# Designing a minibinder against a Plebeiobacterium dehydratase

The target is 3-hydroxyacyl-[acyl-carrier-protein] dehydratase from Plebeiobacterium, an enzyme of fatty acid synthesis. The binder is an 89-residue minibinder.

Target sequence, possibly one domain of the protein: MLLNDFFTYKVIDKAEGVWTLELTFNASHDIYKGHFPGLPVTPGICQVQMVQEIISNELNEAYRLKSARDIKFLNFIDPSKTPGLQLQLTIKQKEEETLAVSALMKNDEVNFLKMRSVFSK

Starting design: QSLEEEAKREAKKFIESFAKKNNISLSTLRELGRNLREAAEEGEKIIIEVMDHEFVLDKGGLKLKNESGGDPSPEEMILLFDLRLLLLQ

Backbone model:
């Protein structure tokens, strides 16, 4: 579980199907000593896992990434220089147990992750 | 050993150490990649981009789509190996 160890989040707004969240990375996490000495980089697989954990936590049900149209890692995340990011999630129920999710992780300057994906129970 | 092979070994060590330290099982990380591979086997085409490098995952596996002219930087190579670990069996 990455939540409350690797990162925390705060819900800024949760309109119908559009969530805006503020993410805070734990820049002191030991993983960054190994990934990578002198160049801390948040791993791409962790970014996808964070989206899955946020969706599951907010909906109080275990959702899993089922498929994706695209997953784009657009810029490095340096947790010491970008300790807080915005995550925007656009969520639509596609079928009974399936969500279509568009994720955009960014700060005021650049985009870090774009993902158009499907999650299911 | 080439720089690519060394980077692959470092990425694998990193994921295993990360999963151990953060109480994340490797099966959870493999599940993300497995689900994407299963979707591709069922006929979906999944575009995965790492900075300026674009790949397509389809029934034939993961394939480089664009032919940018430059060699990846060391940092880009690490992100490319994160991508490969996402797709581990």
């Amino acid at each position: 579980m990455l939540l409350n160890d690797f990162f925390t989040y705060k819900v800024i707004d949760k309109a119908e199907g559009v969530w805006t969240l503020e993410l805070t990375f734990n820049a002191s996490h030991d993983i960054y000593k190994g990934h990578f000495p002198g160049l801390p980089v948040t791993p791409g697989i962790c970014q996808v896992q964070m989206v899955q954990e946020i969706i599951s936590n907010e909906l109080n049900e275990a959702y899993r990434l089922k498929s994706a149209r695209d997953i784009k890692f657009l810029n490095f995340i340096d947790p010491s220089k970008t300790p807080g990011l915005q995550l925007q999630l656009t969520i639509k129920q596609k079928e009974e147990e399936t969500l279509a999710v568009s994720a955009l992780m960014k700060n005021d300057e650049v985009n870090f992750l774009k993902m158009r994906s499907v999650f299911s129970k | 050993q080439s720089l690519e092979e060394e980077a692959k070994r470092e990425a694998k060590k990193f994921i295993e150490s990360f999963a151990k330290k953060n109480n994340i099982s490797l099966s959870t990380l493999r599940e993300l990649g497995r689900n994407l591979r299963e979707a591709a086997e069922e006929g979906e085409k999944i575009i995965i981009e790492v900075m300026d490098h674009e790949f397509v995952l389809d029934k034939g596996g993961l394939k480089l789509k664009n032919e940018s002219g430059g060699d990846p930087s060391p940092e880009e190579m690490i992100l490319l190996f994160d991508l490969r670990l996402l797709l581990l069996q």

The site on the target combines a strand running from R64 to F73 with nonpolar side chains from nearby helices and loops, including I31, F36, I45 and F76. Binder residues I47, E49 and M51 pair with that strand through backbone hydrogen bonds, while three binder helices cover the surrounding surface.

All structures and outcomes here are computed predictions, plausible but unconfirmed by measurement.

## Trial 1: L32Y/I46Y

For the L32Y/I46Y variant, predicted affinity falls sharply relative to the starting design. Originally, binder L32 rests against target V48 and L65, and binder I46 against target A68. The variant cannot be placed reliably on the target, and neither replacement can be blamed alone.

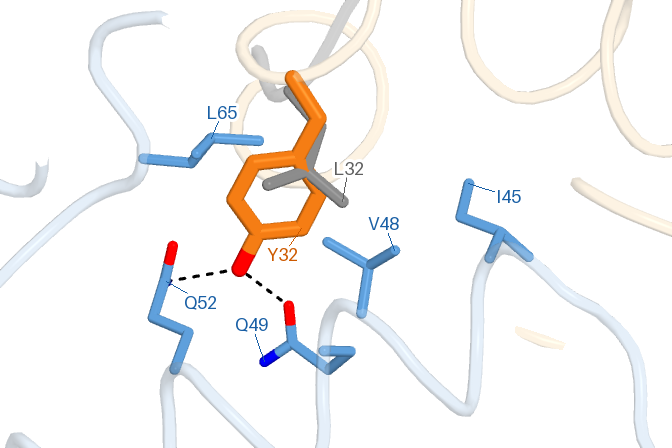
L32Y near target I45, V48, Q49 and L65, with the old side chain gray, the new one orange and target residues blue. Each close-up shows one of several predicted models, with close polar atoms joined by dashes; some don't hold up in repeat predictions, and the text doesn't count them.

## Trial 2: L36K/E49Q

After L36K/E49Q, the binder is expected to show a large loss in affinity. Binder L36 lies against target L65 and S67, while binder E49 pairs with the target strand and touches its K72. No dependable complex emerges. Both replacements make the binder more positive beside a strand rich in lysine and arginine, which may be unfavorable.

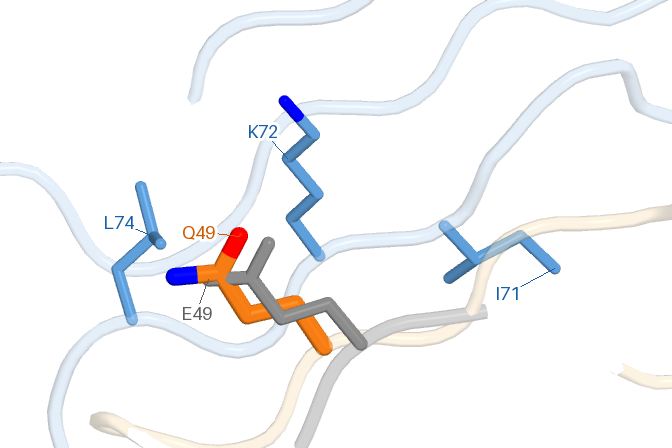
E49Q beside target I71, K72 and L74.

## Trial 3: N35K

Under N35K, predicted binding is much worse. Binder N35, in helix 2, hydrogen-bonds to the backbone of target L65 and touches K66. The variant's placement is uncertain, but lysine may forfeit that bond and bring like charges together.

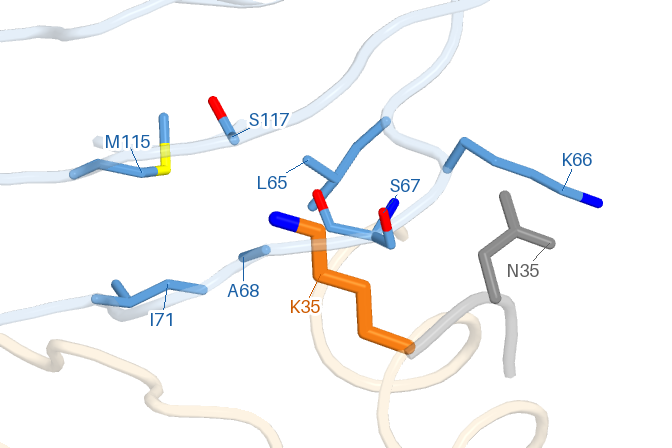
N35K laid onto the earlier design's pose, near target L65, K66 and S67.

## Trial 4: L32F/I48V

In the L32F/I48V variant, modelled recognition of the target is far poorer. A ring replaces the leucine facing target V48 and L65, and binder I48, which only grazes target I71, is shortened. The new contacts cannot be established.

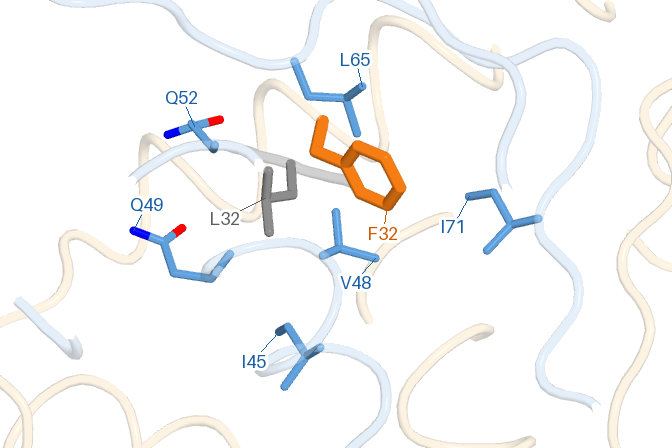
L32F among target I45, V48, L65 and I71.

## Trial 5: L32F

After L32F alone, the binder is predicted to hold the target much more loosely than the starting design does. The loss therefore does not require I48V. Phenylalanine may fit poorly against target V48 and L65 in this version of the binder, though there is no trustworthy structure to show it.

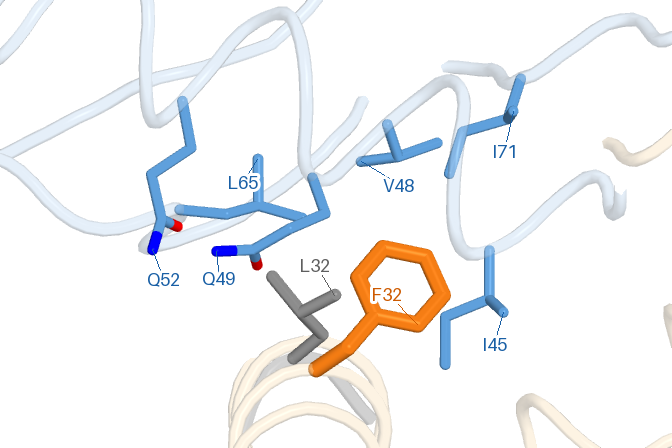
L32F with target V48, Q49, Q52 and L65.

## Trial 6: I46F

For this binder, I46F greatly hinders predicted binding. I46 sits on the binder's pairing strand against target A68, and the variant's position is unresolved. Beta-branched isoleucine suits a strand, whereas a broad ring may crowd the place where the backbones meet.

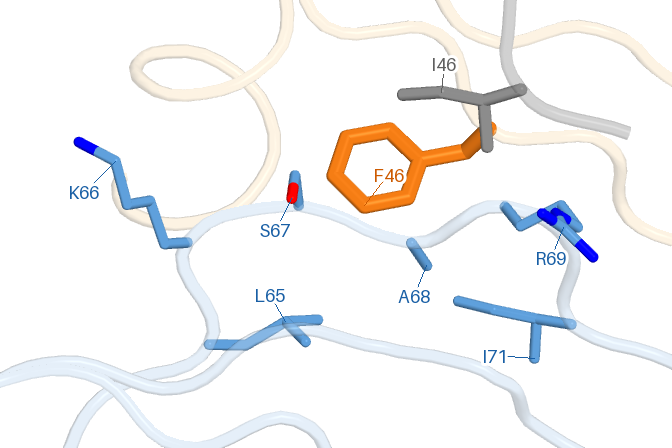
I46F beside target A68, R69 and I71.

## Trial 7: L36Q/E44Q

For the L36Q/E44Q variant, computed affinity drops steeply, and no reliable binding arrangement is found. Binder E44, in a loop, only brushes target S67, whereas L36 leans on both target L65 and S67. As in trial 2, a polar residue at position 36 is a plausible cause, but neither trial isolates it.

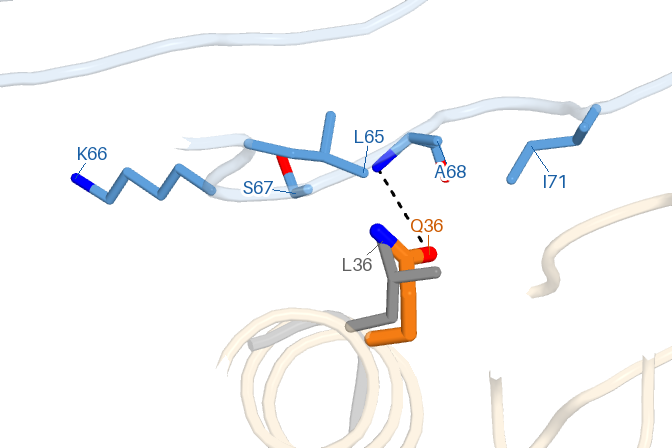
L36Q near target L65, K66 and S67.

## Trial 8: N22L

After N22L, the binder is expected to show a large gain in affinity over the starting design. Binder N22, in helix 1, hydrogen-bonds to target H29. Leucine gives up that bond and nestles among target L2, F6, I31 and C46. Burying this nonpolar patch probably outweighs a hydrogen bond that water can replace.

Nearby, binder F18 gains contact with target P43 and I45, and binder K21 with target I31, while helix 2 loses some packing. N22L is carried forward.

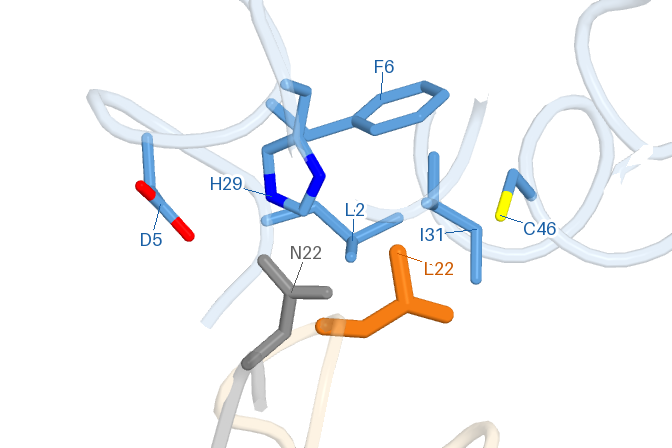
N22L among target L2, F6, H29, I31 and C46.

## Trial 9: L86Y

Under L86Y, predicted binding is worse than in the best design so far. Both side chains reach target I45 from helix 3, but in the variant binder D82 loses its packing against that residue, and binder L79 leaves target F73. The larger ring may unsettle the helix, despite new contacts elsewhere.

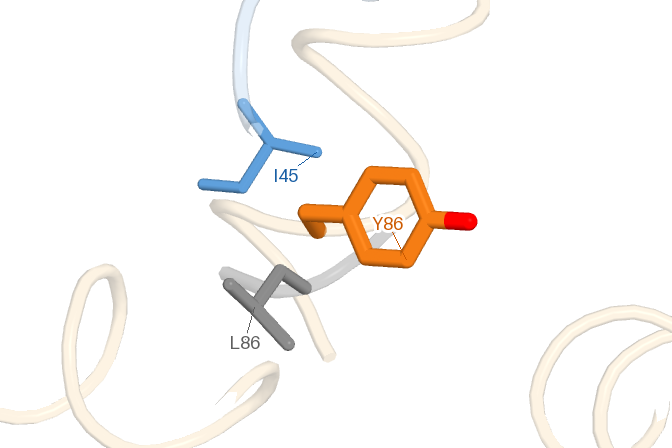
L86Y beside target I45.

## Trial 10: F18M/L32Y

In the F18M/L32Y variant, modelled recognition is better than with N22L alone. Binder F18 touches target I31, P43, I45 and C46, of which methionine keeps only P43. Binder position 32 keeps target I45 and trades target L65 for L2 and Q49, a mixed surface that may suit tyrosine's ring and polar tip.

Rings at position 32 fare badly in the starting design, so the changes in helix 1 may help accommodate one here. Neither replacement is tested alone in this setting, and both are carried forward with N22L.

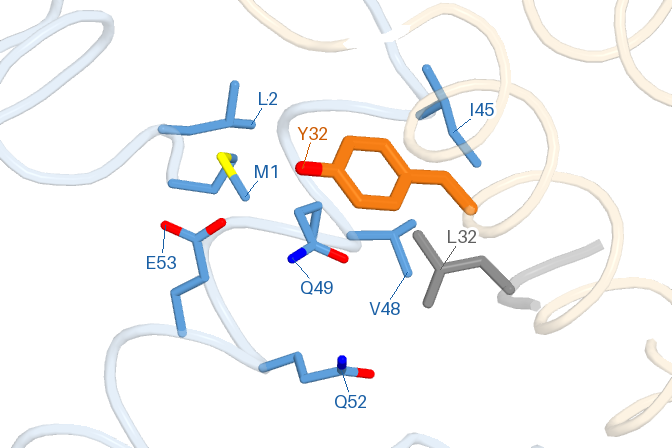
L32Y near target L2, I45 and Q49.

## Trial 11: I78P/L87D

After I78P/L87D, the binder is predicted to hold on far more loosely than the best design so far. Binder I78 touches target F36, V41 and F76, and proline loses F76. Position 87 has no lasting target contact in either form, while binder M18 and K21 shed contacts. Proline lacks the backbone hydrogen a helix uses and aspartate is a poor helix former, so either could disturb helix 3.

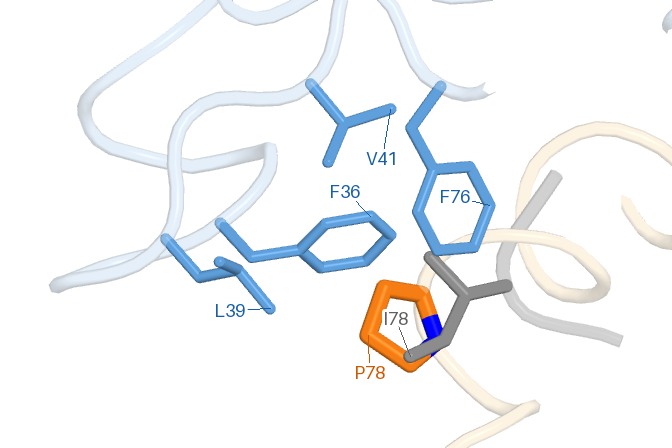
I78P with target F36, L39, V41 and F76.

## Trial 12: I46Y

For this binder, I46Y strongly hinders predicted binding. Binder I46 now touches target A68, D70 and I71. With tyrosine, both position 46 and binder I47 lose target D70, and binder M51 loses target F76. Together with I46F, this suggests that a ring here disturbs the seating of the strand.

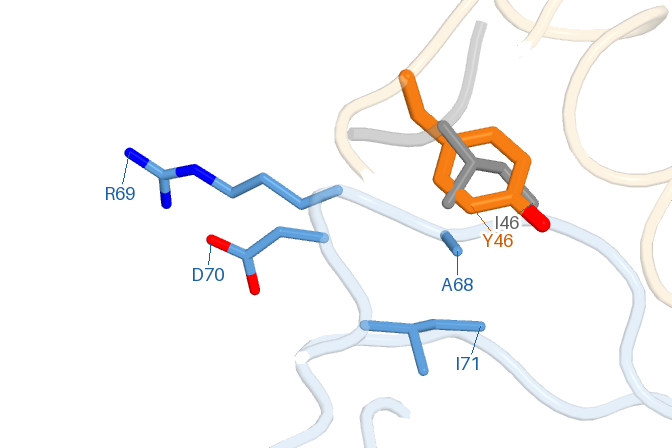
I46Y against target A68, R69, D70 and I71.

## Trial 13: S17E

For the S17E variant, computed affinity stays about level. Neither side chain at this helix 1 position engages the target consistently, which probably explains the tolerance. S17 is retained.

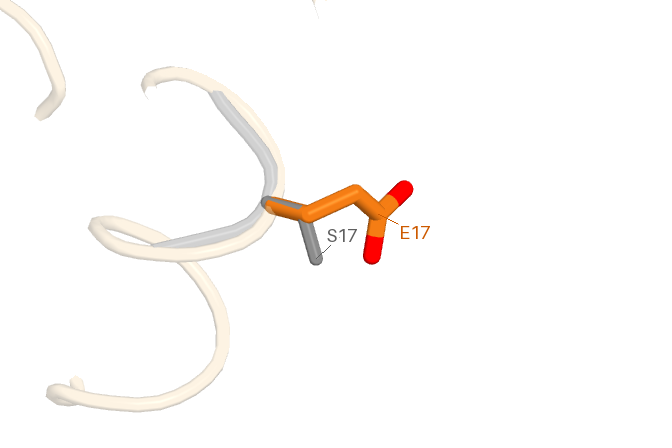
S17E, with no target residue close enough to be drawn.

## Trial 14: E75L

After E75L, the binder is expected to roughly match the best design so far in affinity. Both side chains meet target F76 from helix 3, so glutamate's carbon stem may already provide enough packing. Other contacts are both gained and lost, and E75 is retained.

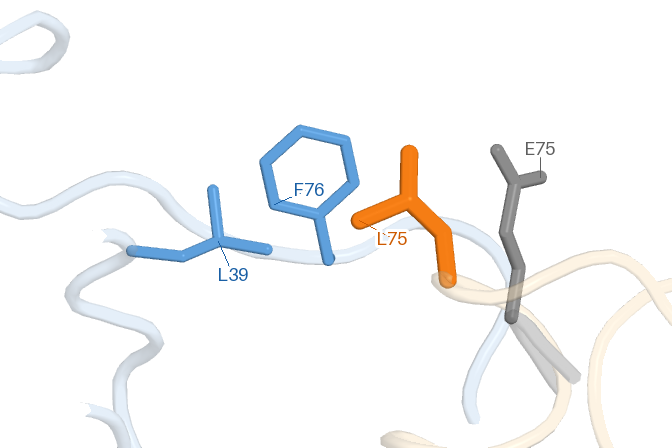
E75L beside target L39 and F76.

## Trial 15: F14M

Under F14M, predicted binding is essentially unaffected. Binder F14, in helix 1, touches target H35, whereas methionine finds no regular partner. That contact may be minor, or offset by a new backbone hydrogen bond between binder K21 and target H29 and by binder L36 reaching target I45. F14 stays.

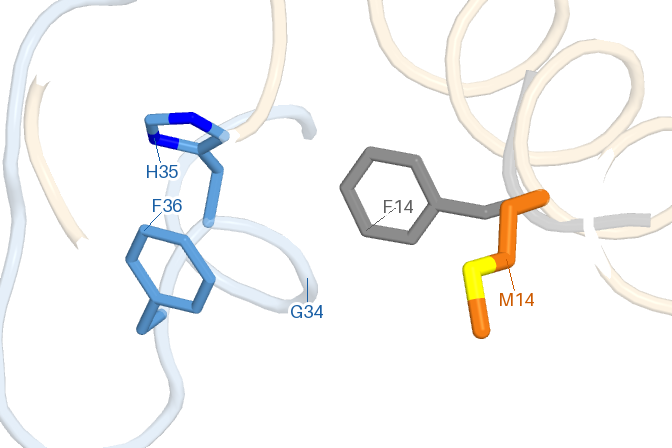
F14M near target G34, H35 and F36.

## Trial 16: L79R

In the L79R variant, modelled recognition is poorer. Binder L79, in helix 3, covers target N75 and F76, and arginine keeps only F76. A long, charged side chain probably suits this largely nonpolar surface less well, and L79 stays.

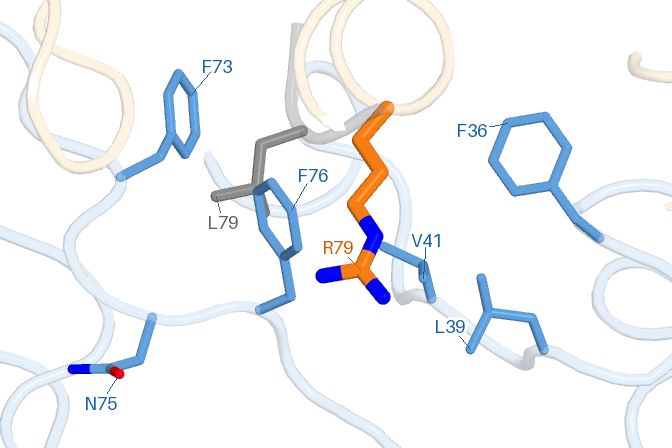
L79R among target F36, F73, N75 and F76.

## Trial 17: E31D

After E31D, the binder is predicted to hold on about as tightly as the best design so far. Binder E31, in helix 2, now only skims target R64. The shorter aspartate has no persistent contact, but binder E38 forms a salt bridge with that arginine, perhaps compensating. The replacement is not kept.

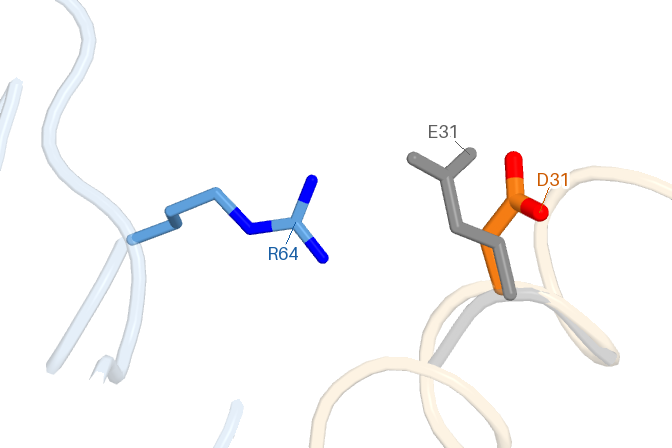
E31D near target R64.

## The final design: F18M/N22L/L32Y

The best design overall carries F18M/N22L/L32Y and is predicted to bind far better than the starting design.

Final sequence: QSLEEEAKREAKKFIESMAKKLNISLSTLREYGRNLREAAEEGEKIIIEVMDHEFVLDKGGLKLKNESGGDPSPEEMILLFDLRLLLLQ

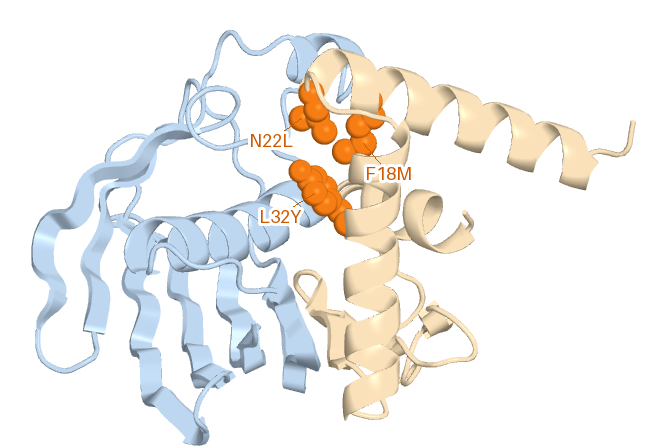
The whole final complex, with the target pale blue, the binder pale orange and the side chains that differ from the start as orange spheres.

## What this target wants from a binder

The predictions favor a paired strand flanked by nonpolar packing. Binder I47, E49 and M51 supply backbone hydrogen bonds to target R69, I71 and F73, and binder E49 adds a salt bridge to target K72. The clearest gain comes from leucine at binder position 22, against target F6, I31 and C46. With it in place, methionine at 18 and tyrosine at 32 are favored as a pair.

In helix 3, the predictions favor keeping aliphatic I78 and L79 against target F76, and L86 against target I45. Binder D82 also hydrogen-bonds to the backbone of target G44 and I45. Binder positions 14, 17, 31 and 75 tolerate the replacements tried.

The predictions argue against a ring at binder position 46, lysine at 35, arginine at 79, tyrosine at 86 and, in the starting design, phenylalanine at 32. Polar residues at 36 and poor helix formers in helix 3 also look unfavorable, although that evidence comes only from combined replacements.